# Minibinder variants against a *Mycobacterium bovis* SIS domain

The binder covers a largely hydrophobic surface on the SIS domain of *Mycobacterium bovis* glutamine--fructose-6-phosphate aminotransferase [isomerizing]. A helix rich in leucine and alanine runs through the middle, with β-strands and a loop on one side and another helix bearing aromatic residues on the other.

Target sequence: SDQELREIDKVFVVACGTAYHSGLLAKYAIEHWTRLPVEVELASEFRYRDPVLDRSTLVVAISQSGETADTLEAVRHAKEQKAKVLAICNTNGSQIPRECDAVLYTRAGPEIGVASTKTFLAQIAANYLLGLALAQARGT

The starting binder has 72 residues in three helices: NNMTPEEREAEIEKLYKELTILFKDMTKQLKGIFGLSDRRAQIVENRMMAAVKDMLAAFFEGPMAAIQVLIQ

Modelled complex:
């Protein structure tokens, strides 16, 4: 809801590989529009860095497969700390979306030729849409 | 990348069509996830759709260029 969006005061993005790079790019856009602090963490390091999480934190887990073990562990840690967890995922029925509070599916088609480019652009777009929604709810 | 201008434009058009479908679907999903009003969801979709073609053209120059187009 709009009220829940306004209550968010911090964003973490957790991912591995190419998804991590999409998060780094998204950090600039989301910070620009919302002025919310965005931290982008490798999923393998997320829980070991003892991140500051609470009920006002949105954790965005980006995974193409939805089965990345390090990303799944990061999701579980974030939920244990009562943060809100949104998955950005290309794969229906995978494990990561099932454990998140909400899911945004990129639904990129079959990977051919430049298909990984399509997935990467979809991940960037998902973060862009997220940033716009947060900004509108906050009146910015 | 050794694509001619004509080959690049054709690839952009192909990706544009595919991404338009994906972006509209993701906007609908986001509306449901965040409980956006019809008006707010439409504003988000319109901003994304207005920038899509320019974002794609910039992406072939680098991912940061695409992001800069989107934040304008």
């Amino acid at each position: 809801s709009d009220q829940e969006l306004r209550e968010i005061d911090k964003v973490f993005v957790v991912a591995c590989g190419t998804a991590y790079h999409s998060g780094l790019l998204a950090k600039y856009a989301i910070e620009h529009w919302t002025r919310l602090p965005v931290e982008v963490e490798l999923a393998s390091e997320f829980r070991y860095r003892d991140p500051v999480l609470d009920r006002s934190t949105l954790v965005v887990a980006i995974s193409q497969s939805g089965e990345t073990a390090d990303t799944l562990e990061a999701v579980r840690h974030a939920k244990e700390q009562k943060a809100k967890v949104l998955a950005i995922c290309n794969t229906n029925g995978s494990q990561i979306p099932r454990e998140c509070d909400a899911v945004l599916y990129t639904r990129a088609g079959p990977e051919i030729g430049v298909a990984s480019t399509k997935t990467f652009l979809a991940q960037i777009a998902a973060n862009y849409l997220l940033g716009l929604a947060l900004a509108q709810a906050r009146g910015t | 990348n050794n694509m001619t201008p004509e080959e690049r434009e054709a690839e952009i058009e192909k990706l544009y069509k595919e991404l338009t479908i994906l972006f509209k679907d993701m906007t609908k999903q986001l509306k449901g996830i965040f409980g956006l009003s019809d008006r707010r969801a439409q504003i988000v979709e319109n901003r994304m759709m207005a920038a899509v073609k320019d974002m794609l053209a910039a992406f072939f120059e680098g991912p940061m260029a695409a992001i800069q187009v989107l934040i304008q």

All structures and outcomes here are computed predictions, untested by experiment. Mutations always refer to the binder, and each mutant is built on, and compared with, the best design so far.

## 1. Leu30→Tyr/Ile71→Phe

Leu30→Tyr/Ile71→Phe is predicted to impair binding. In the starting binder, Leu30 rests on target Leu129, and Ile71 on target Ala29 and His32. An aromatic ring may crowd one of these sites, but the mutant cannot be placed reliably, so its contacts are unknown. Neither mutation is kept.

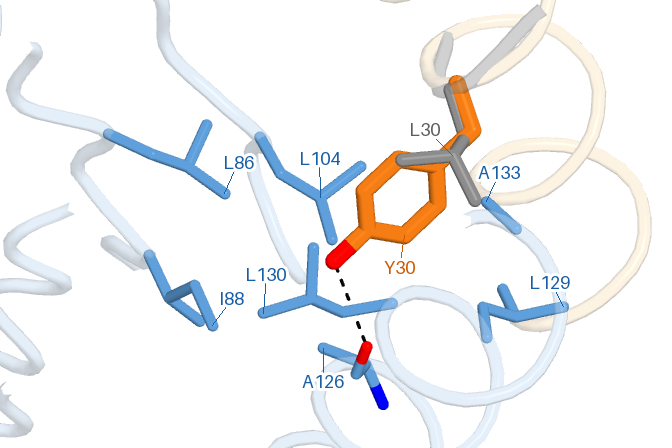
Leu30→Tyr, with the old side chain in gray, the new in orange, and target residues including Leu104, Leu129 and Leu130 in blue. Only one of the repeated predictions is pictured each time, with dashes for its possible hydrogen bonds; some don't hold up in repeat predictions, and the text doesn't count them.

## 2. Leu22→Ile/Phe59→Tyr

The binder with Leu22→Ile/Phe59→Tyr is predicted to be comparable to the starting design. Its Ile22 keeps target Ala108 but loses Arg107, while its Tyr59 adds target Thr117 to contacts with Phe120 and Leu121. The loss and gain may offset each other, and the pair is dropped.

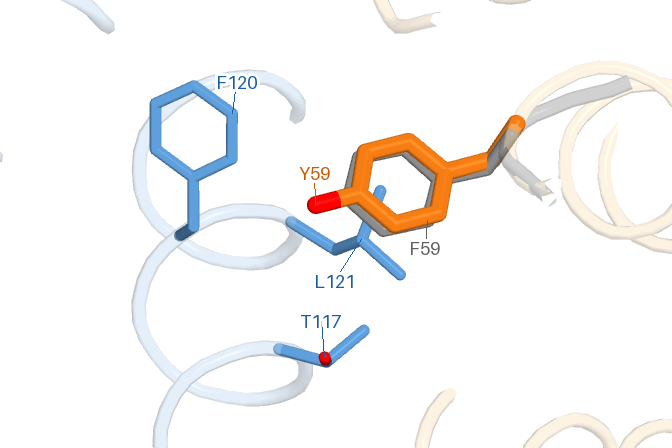
Phe59→Tyr beside target Thr117, Phe120 and Leu121.

## 3. Met64→Tyr

For Met64→Tyr, the predicted change in binding is negligible. Binder Met64 lies against target Tyr28, but the mutant complex is too uncertain to show what tyrosine does there. The starting design stays.

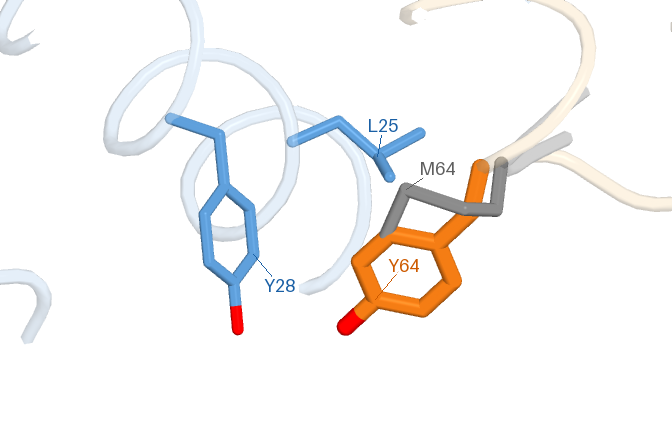
Met64→Tyr with target Leu25 and Tyr28.

## 4. Phe23→Val

Should the binder carry Phe23→Val, its affinity is expected to rise. Phenylalanine touches target Ala125, whereas valine meets Leu129, and binder Met26 now reaches both. The smaller side chain may let the first helix settle better against the target's central helix, although binder Arg40 loses its salt bridge to target Asp2. This becomes the best design so far.

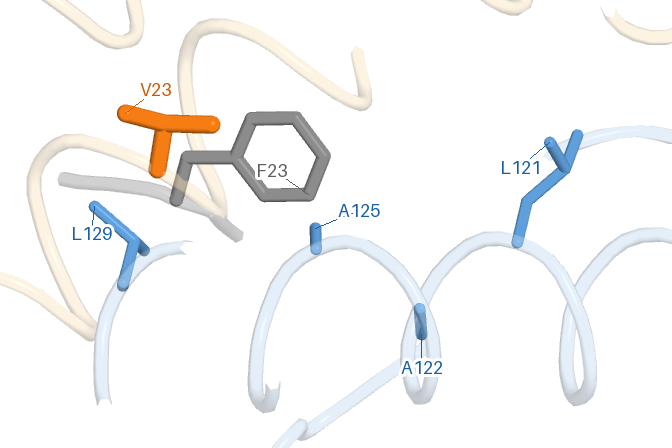
Phe23→Val facing target Leu121, Ala122, Ala125 and Leu129.

## 5. Phe34→Trp/Ile71→Val

What Phe34→Trp/Ile71→Val does to predicted binding is essentially nothing. Binder Trp34 retains target Leu5, Leu130, Ala133 and Leu134 and adds Leu58, while the shorter Val71 loses target Trp33. The hydrophobic pocket seems to have room for a larger ring, but neither mutation is carried forward.

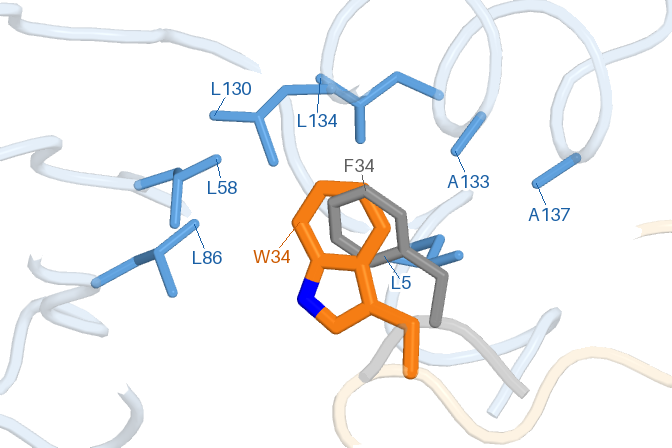
Phe34→Trp among target Leu5, Leu58, Leu130, Ala133 and Leu134.

## 6. Arg40→Gln/Ile71→Met

Arg40→Gln/Ile71→Met is predicted to improve binding. Binder Gln40 keeps arginine's hydrogen bond to the backbone of target Gln136, though not the one to its side chain. Binder residue 71 leaves target Ala29, His32 and Trp33 for Tyr28, which it touches and hydrogen-bonds through its own backbone. Binder Ile67 also gains target Phe120 and Ile124, suggesting that the third helix finds a new seat. Both mutations are kept, and neither can be credited alone.

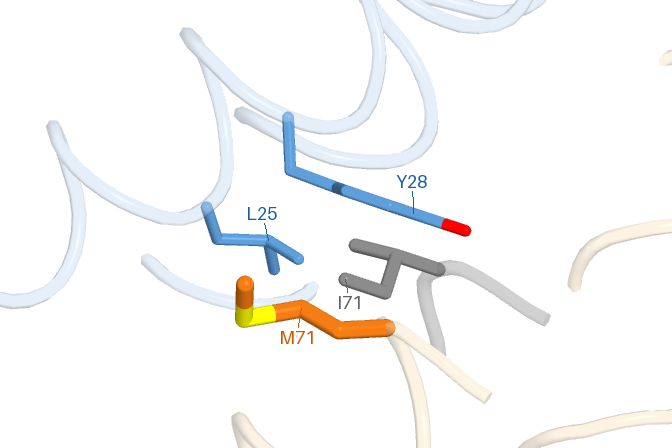
Ile71→Met near target Leu25 and Tyr28, with the old binder laid onto the new pose.

## 7. Leu15→Gln/Phe34→Val

With Leu15→Gln/Phe34→Val, the binder is predicted to be weaker than the best design so far. Its Leu15 leans on target Lys118, which the polar glutamine hardly reaches. Its Val34 keeps target Leu5, Ala133 and Ala137 but loses Leu130 and Leu134, plausibly leaving the pocket underfilled. Either loss could matter, and both mutations are dropped.

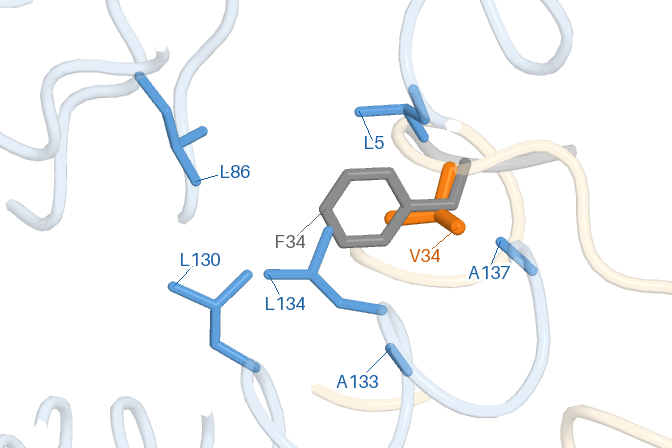
Phe34→Val among target Leu5, Leu130, Ala133, Leu134 and Ala137.

## 8. Met26→Leu/Met71→Leu

Computed binding shows no clear change for Met26→Leu/Met71→Leu. Binder Leu26 holds target Leu104, Ala125, Ala126 and Leu129 but loses Thr106. Binder Leu71 gives up the hydrogen bond to target Tyr28, yet still touches that residue and adds Leu25. Similar size and hydrophobicity may explain the tie, and both methionines stay.

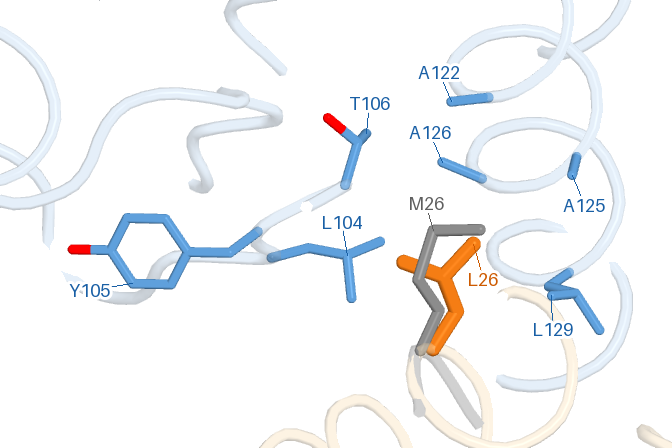
Met26→Leu between target Leu104, Thr106, Ala125 and Leu129.

## 9. Met26→Leu/Arg47→Lys

If the binder carries Met26→Leu/Arg47→Lys, its affinity is expected to hold steady. This time its Leu26 retains all of methionine's partners, including target Thr106. Its Lys47 lies on target Leu132 as arginine does, presumably because both have a long aliphatic stem. Neither mutation is adopted.

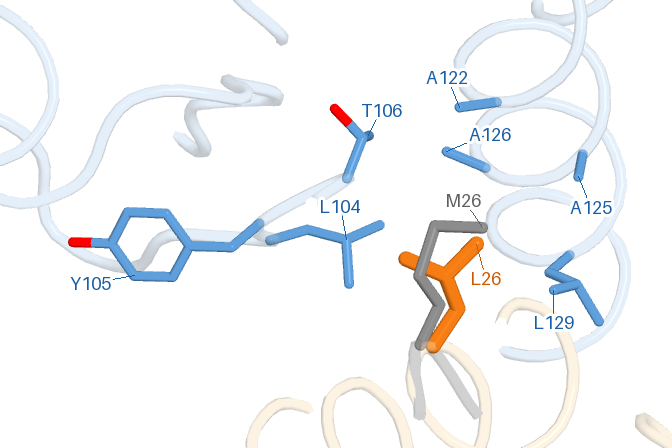
Met26→Leu with target Leu104, Thr106, Ala126 and Leu129.

## 10. Met71→Phe

Met71→Phe does essentially nothing to modelled binding. Beyond target Tyr28, the ring reaches Leu25, Ala29, His32, Trp33 and Tyr128. However, the backbone hydrogen bond disappears and binder Ile67 loses target Phe120 and Ile124, which may cancel the gain. Met71 stays in the binder. This tolerance for phenylalanine points to Leu30→Tyr as the likelier problem in the first mutant, though the backgrounds differ.

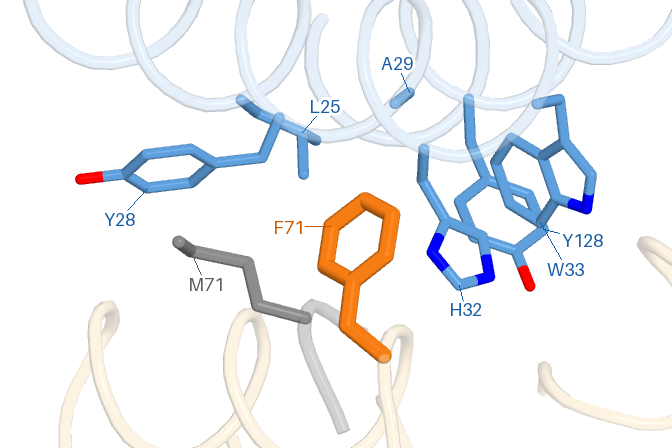
Met71→Phe beside target Leu25, Tyr28, His32, Trp33 and Tyr128.

## 11. Met71→Leu

Met71→Leu alone is expected to make no difference to binding. Leucine again touches target Leu25 and Tyr28 without the backbone hydrogen bond, and binder Ile67 loses target Phe120. The position appears to accept several hydrophobic shapes, and methionine is retained.

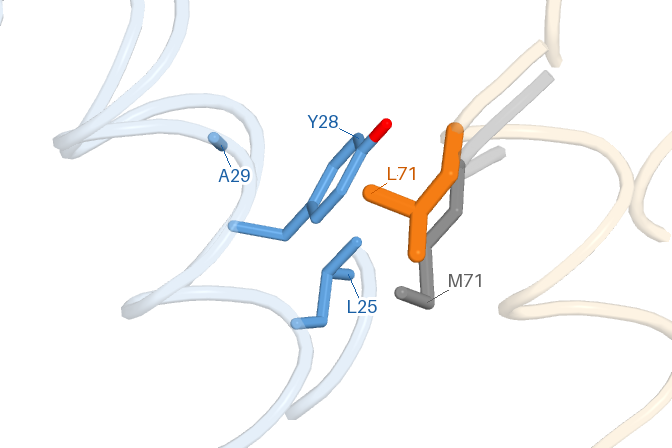
Met71→Leu near target Leu25, Tyr28 and Ala29.

## 12. Met64→Tyr

The binder with Met64→Tyr, now in a new background, is predicted to match the best design so far. Its Met64 here sits against target His21, and tyrosine keeps that contact while adding a hydrogen bond. The bond may merely replace one to water. The mutation is not kept.

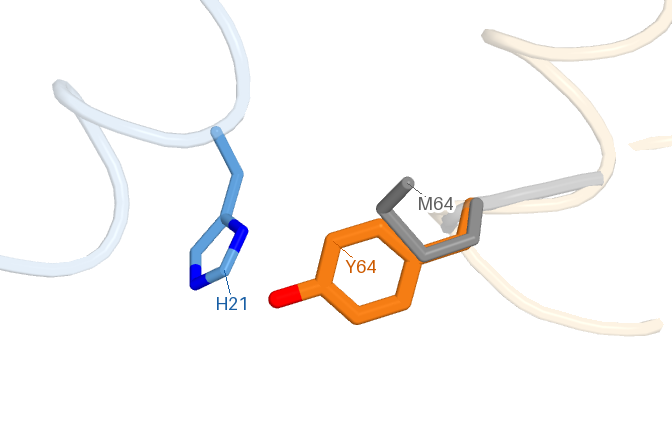
Met64→Tyr next to target His21.

## 13. Leu36→Tyr/Ala66→Met

For Leu36→Tyr/Ala66→Met, the predicted change in binding is a decrease. In the binder's loop, Tyr36 keeps target Ala133, Gln136 and Ala137 and hydrogen-bonds to the backbone of both alanines. Binder Met66 packs against target Ile124, which alanine only grazes.

Nearby, though, binder Leu30 loses target Ala133, binder Phe34 loses target Ala137, and binder Gln40 now bonds to target Gln136 through its own backbone. The added bulk may displace well-seated neighbours, but the two mutations cannot be separated. Both are dropped.

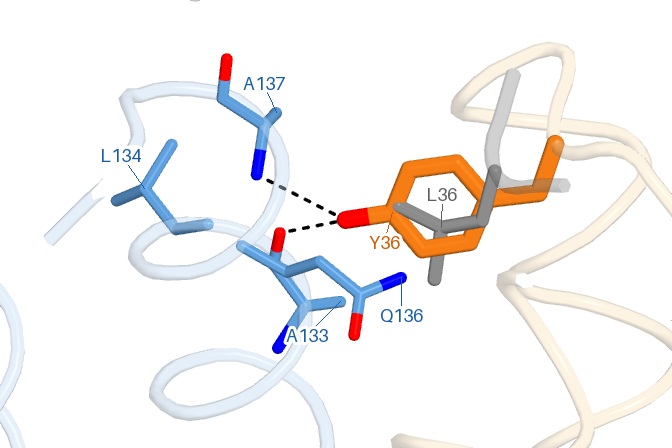
Leu36→Tyr beside target Ala133, Leu134, Gln136 and Ala137.

## 14. Phe59→Tyr

Should the binder carry Phe59→Tyr alone, its affinity is expected to rise slightly. Both rings contact target Thr117, Phe120 and Leu121, so the contacts do not explain the gain. In the second mutant, Leu22→Ile or the different background may mask so small an effect. The tyrosine is carried forward.

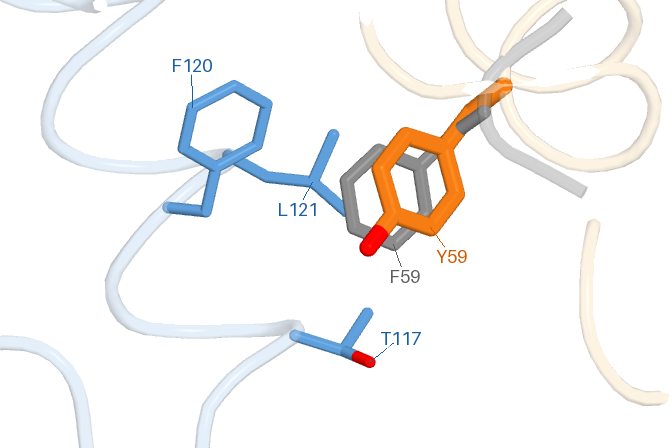
Phe59→Tyr with target Thr117, Phe120 and Leu121.

## 15. Leu19→Ile/Leu56→Val

What Leu19→Ile/Leu56→Val does to predicted binding is improve it. Both binder leucines touch target Leu121; isoleucine keeps that contact, while valine only brushes it. Binder Met55 now reaches the same leucine, binder Leu22 gains target Lys118, and binder Arg47 gains target Trp33. This repacking may outweigh the lost salt bridge between binder Glu18 and target Lys118. The mutations are kept as a pair.

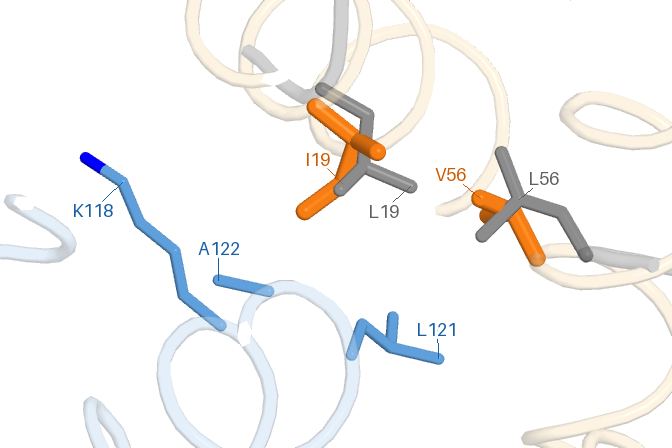
Leu19→Ile/Leu56→Val around target Lys118, Leu121 and Ala122.

## 16. Ala51→Lys

Ala51→Lys is predicted to strengthen binding. Binder Ala51 has no consistent contact with the target, and lysine only skims target Tyr128. The longer, charged side chain might suit a partly exposed position, but the contacts leave the gain unexplained. The mutation is kept.

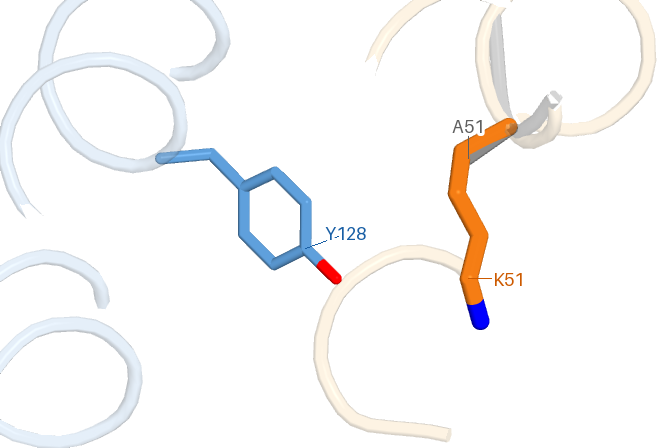
Ala51→Lys near target Tyr128.

## The resulting design

The last mutant is the best overall, with predicted binding far better than at the start. It carries Leu19→Ile/Phe23→Val/Arg40→Gln/Ala51→Lys/Leu56→Val/Phe59→Tyr/Ile71→Met.

Final sequence: NNMTPEEREAEIEKLYKEITILVKDMTKQLKGIFGLSDRQAQIVENRMMAKVKDMVAAYFEGPMAAIQVLMQ

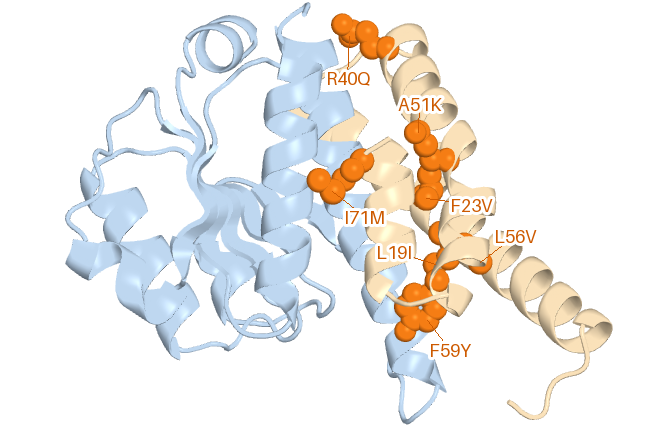
The final complex, with the target in pale blue, the binder in pale orange, and side chains that differ from the start as orange spheres.

## What this target wants from a binder

The predictions favor a closely fitted hydrophobic face along the target's central helix. On the binder, that means a small side chain at 23, medium aliphatic ones at 26 and 30 around target Leu129, and a large aromatic at 34 to reach target Leu130 and Leu134. Binder Ile19, Met55 and Tyr59 surround target Leu121, and in the final model the tyrosine also hydrogen-bonds to target Thr117. Binder Met48, Ile67 and Leu70 extend the hydrophobic face.

Polar contacts line the edges: binder Asp25 pairs with target Arg107, while binder Gln29 and Gln40 bond to the target backbone at Tyr105 and Gln136. Of these, only position 40 is varied here. Within the binder, Lys51 is favored on its own, Ile19 together with Val56, and Gln40 together with Met71, where leucine or phenylalanine does about as well.

The predictions argue against phenylalanine at binder position 23. Less certainly, since each comes from a double mutant, they also disfavor tyrosine at 30, a polar residue at 15 with a small one at 34, and added bulk at 36 and 66. Extra contacts alone do not ensure better predicted binding, especially when neighbouring residues lose theirs.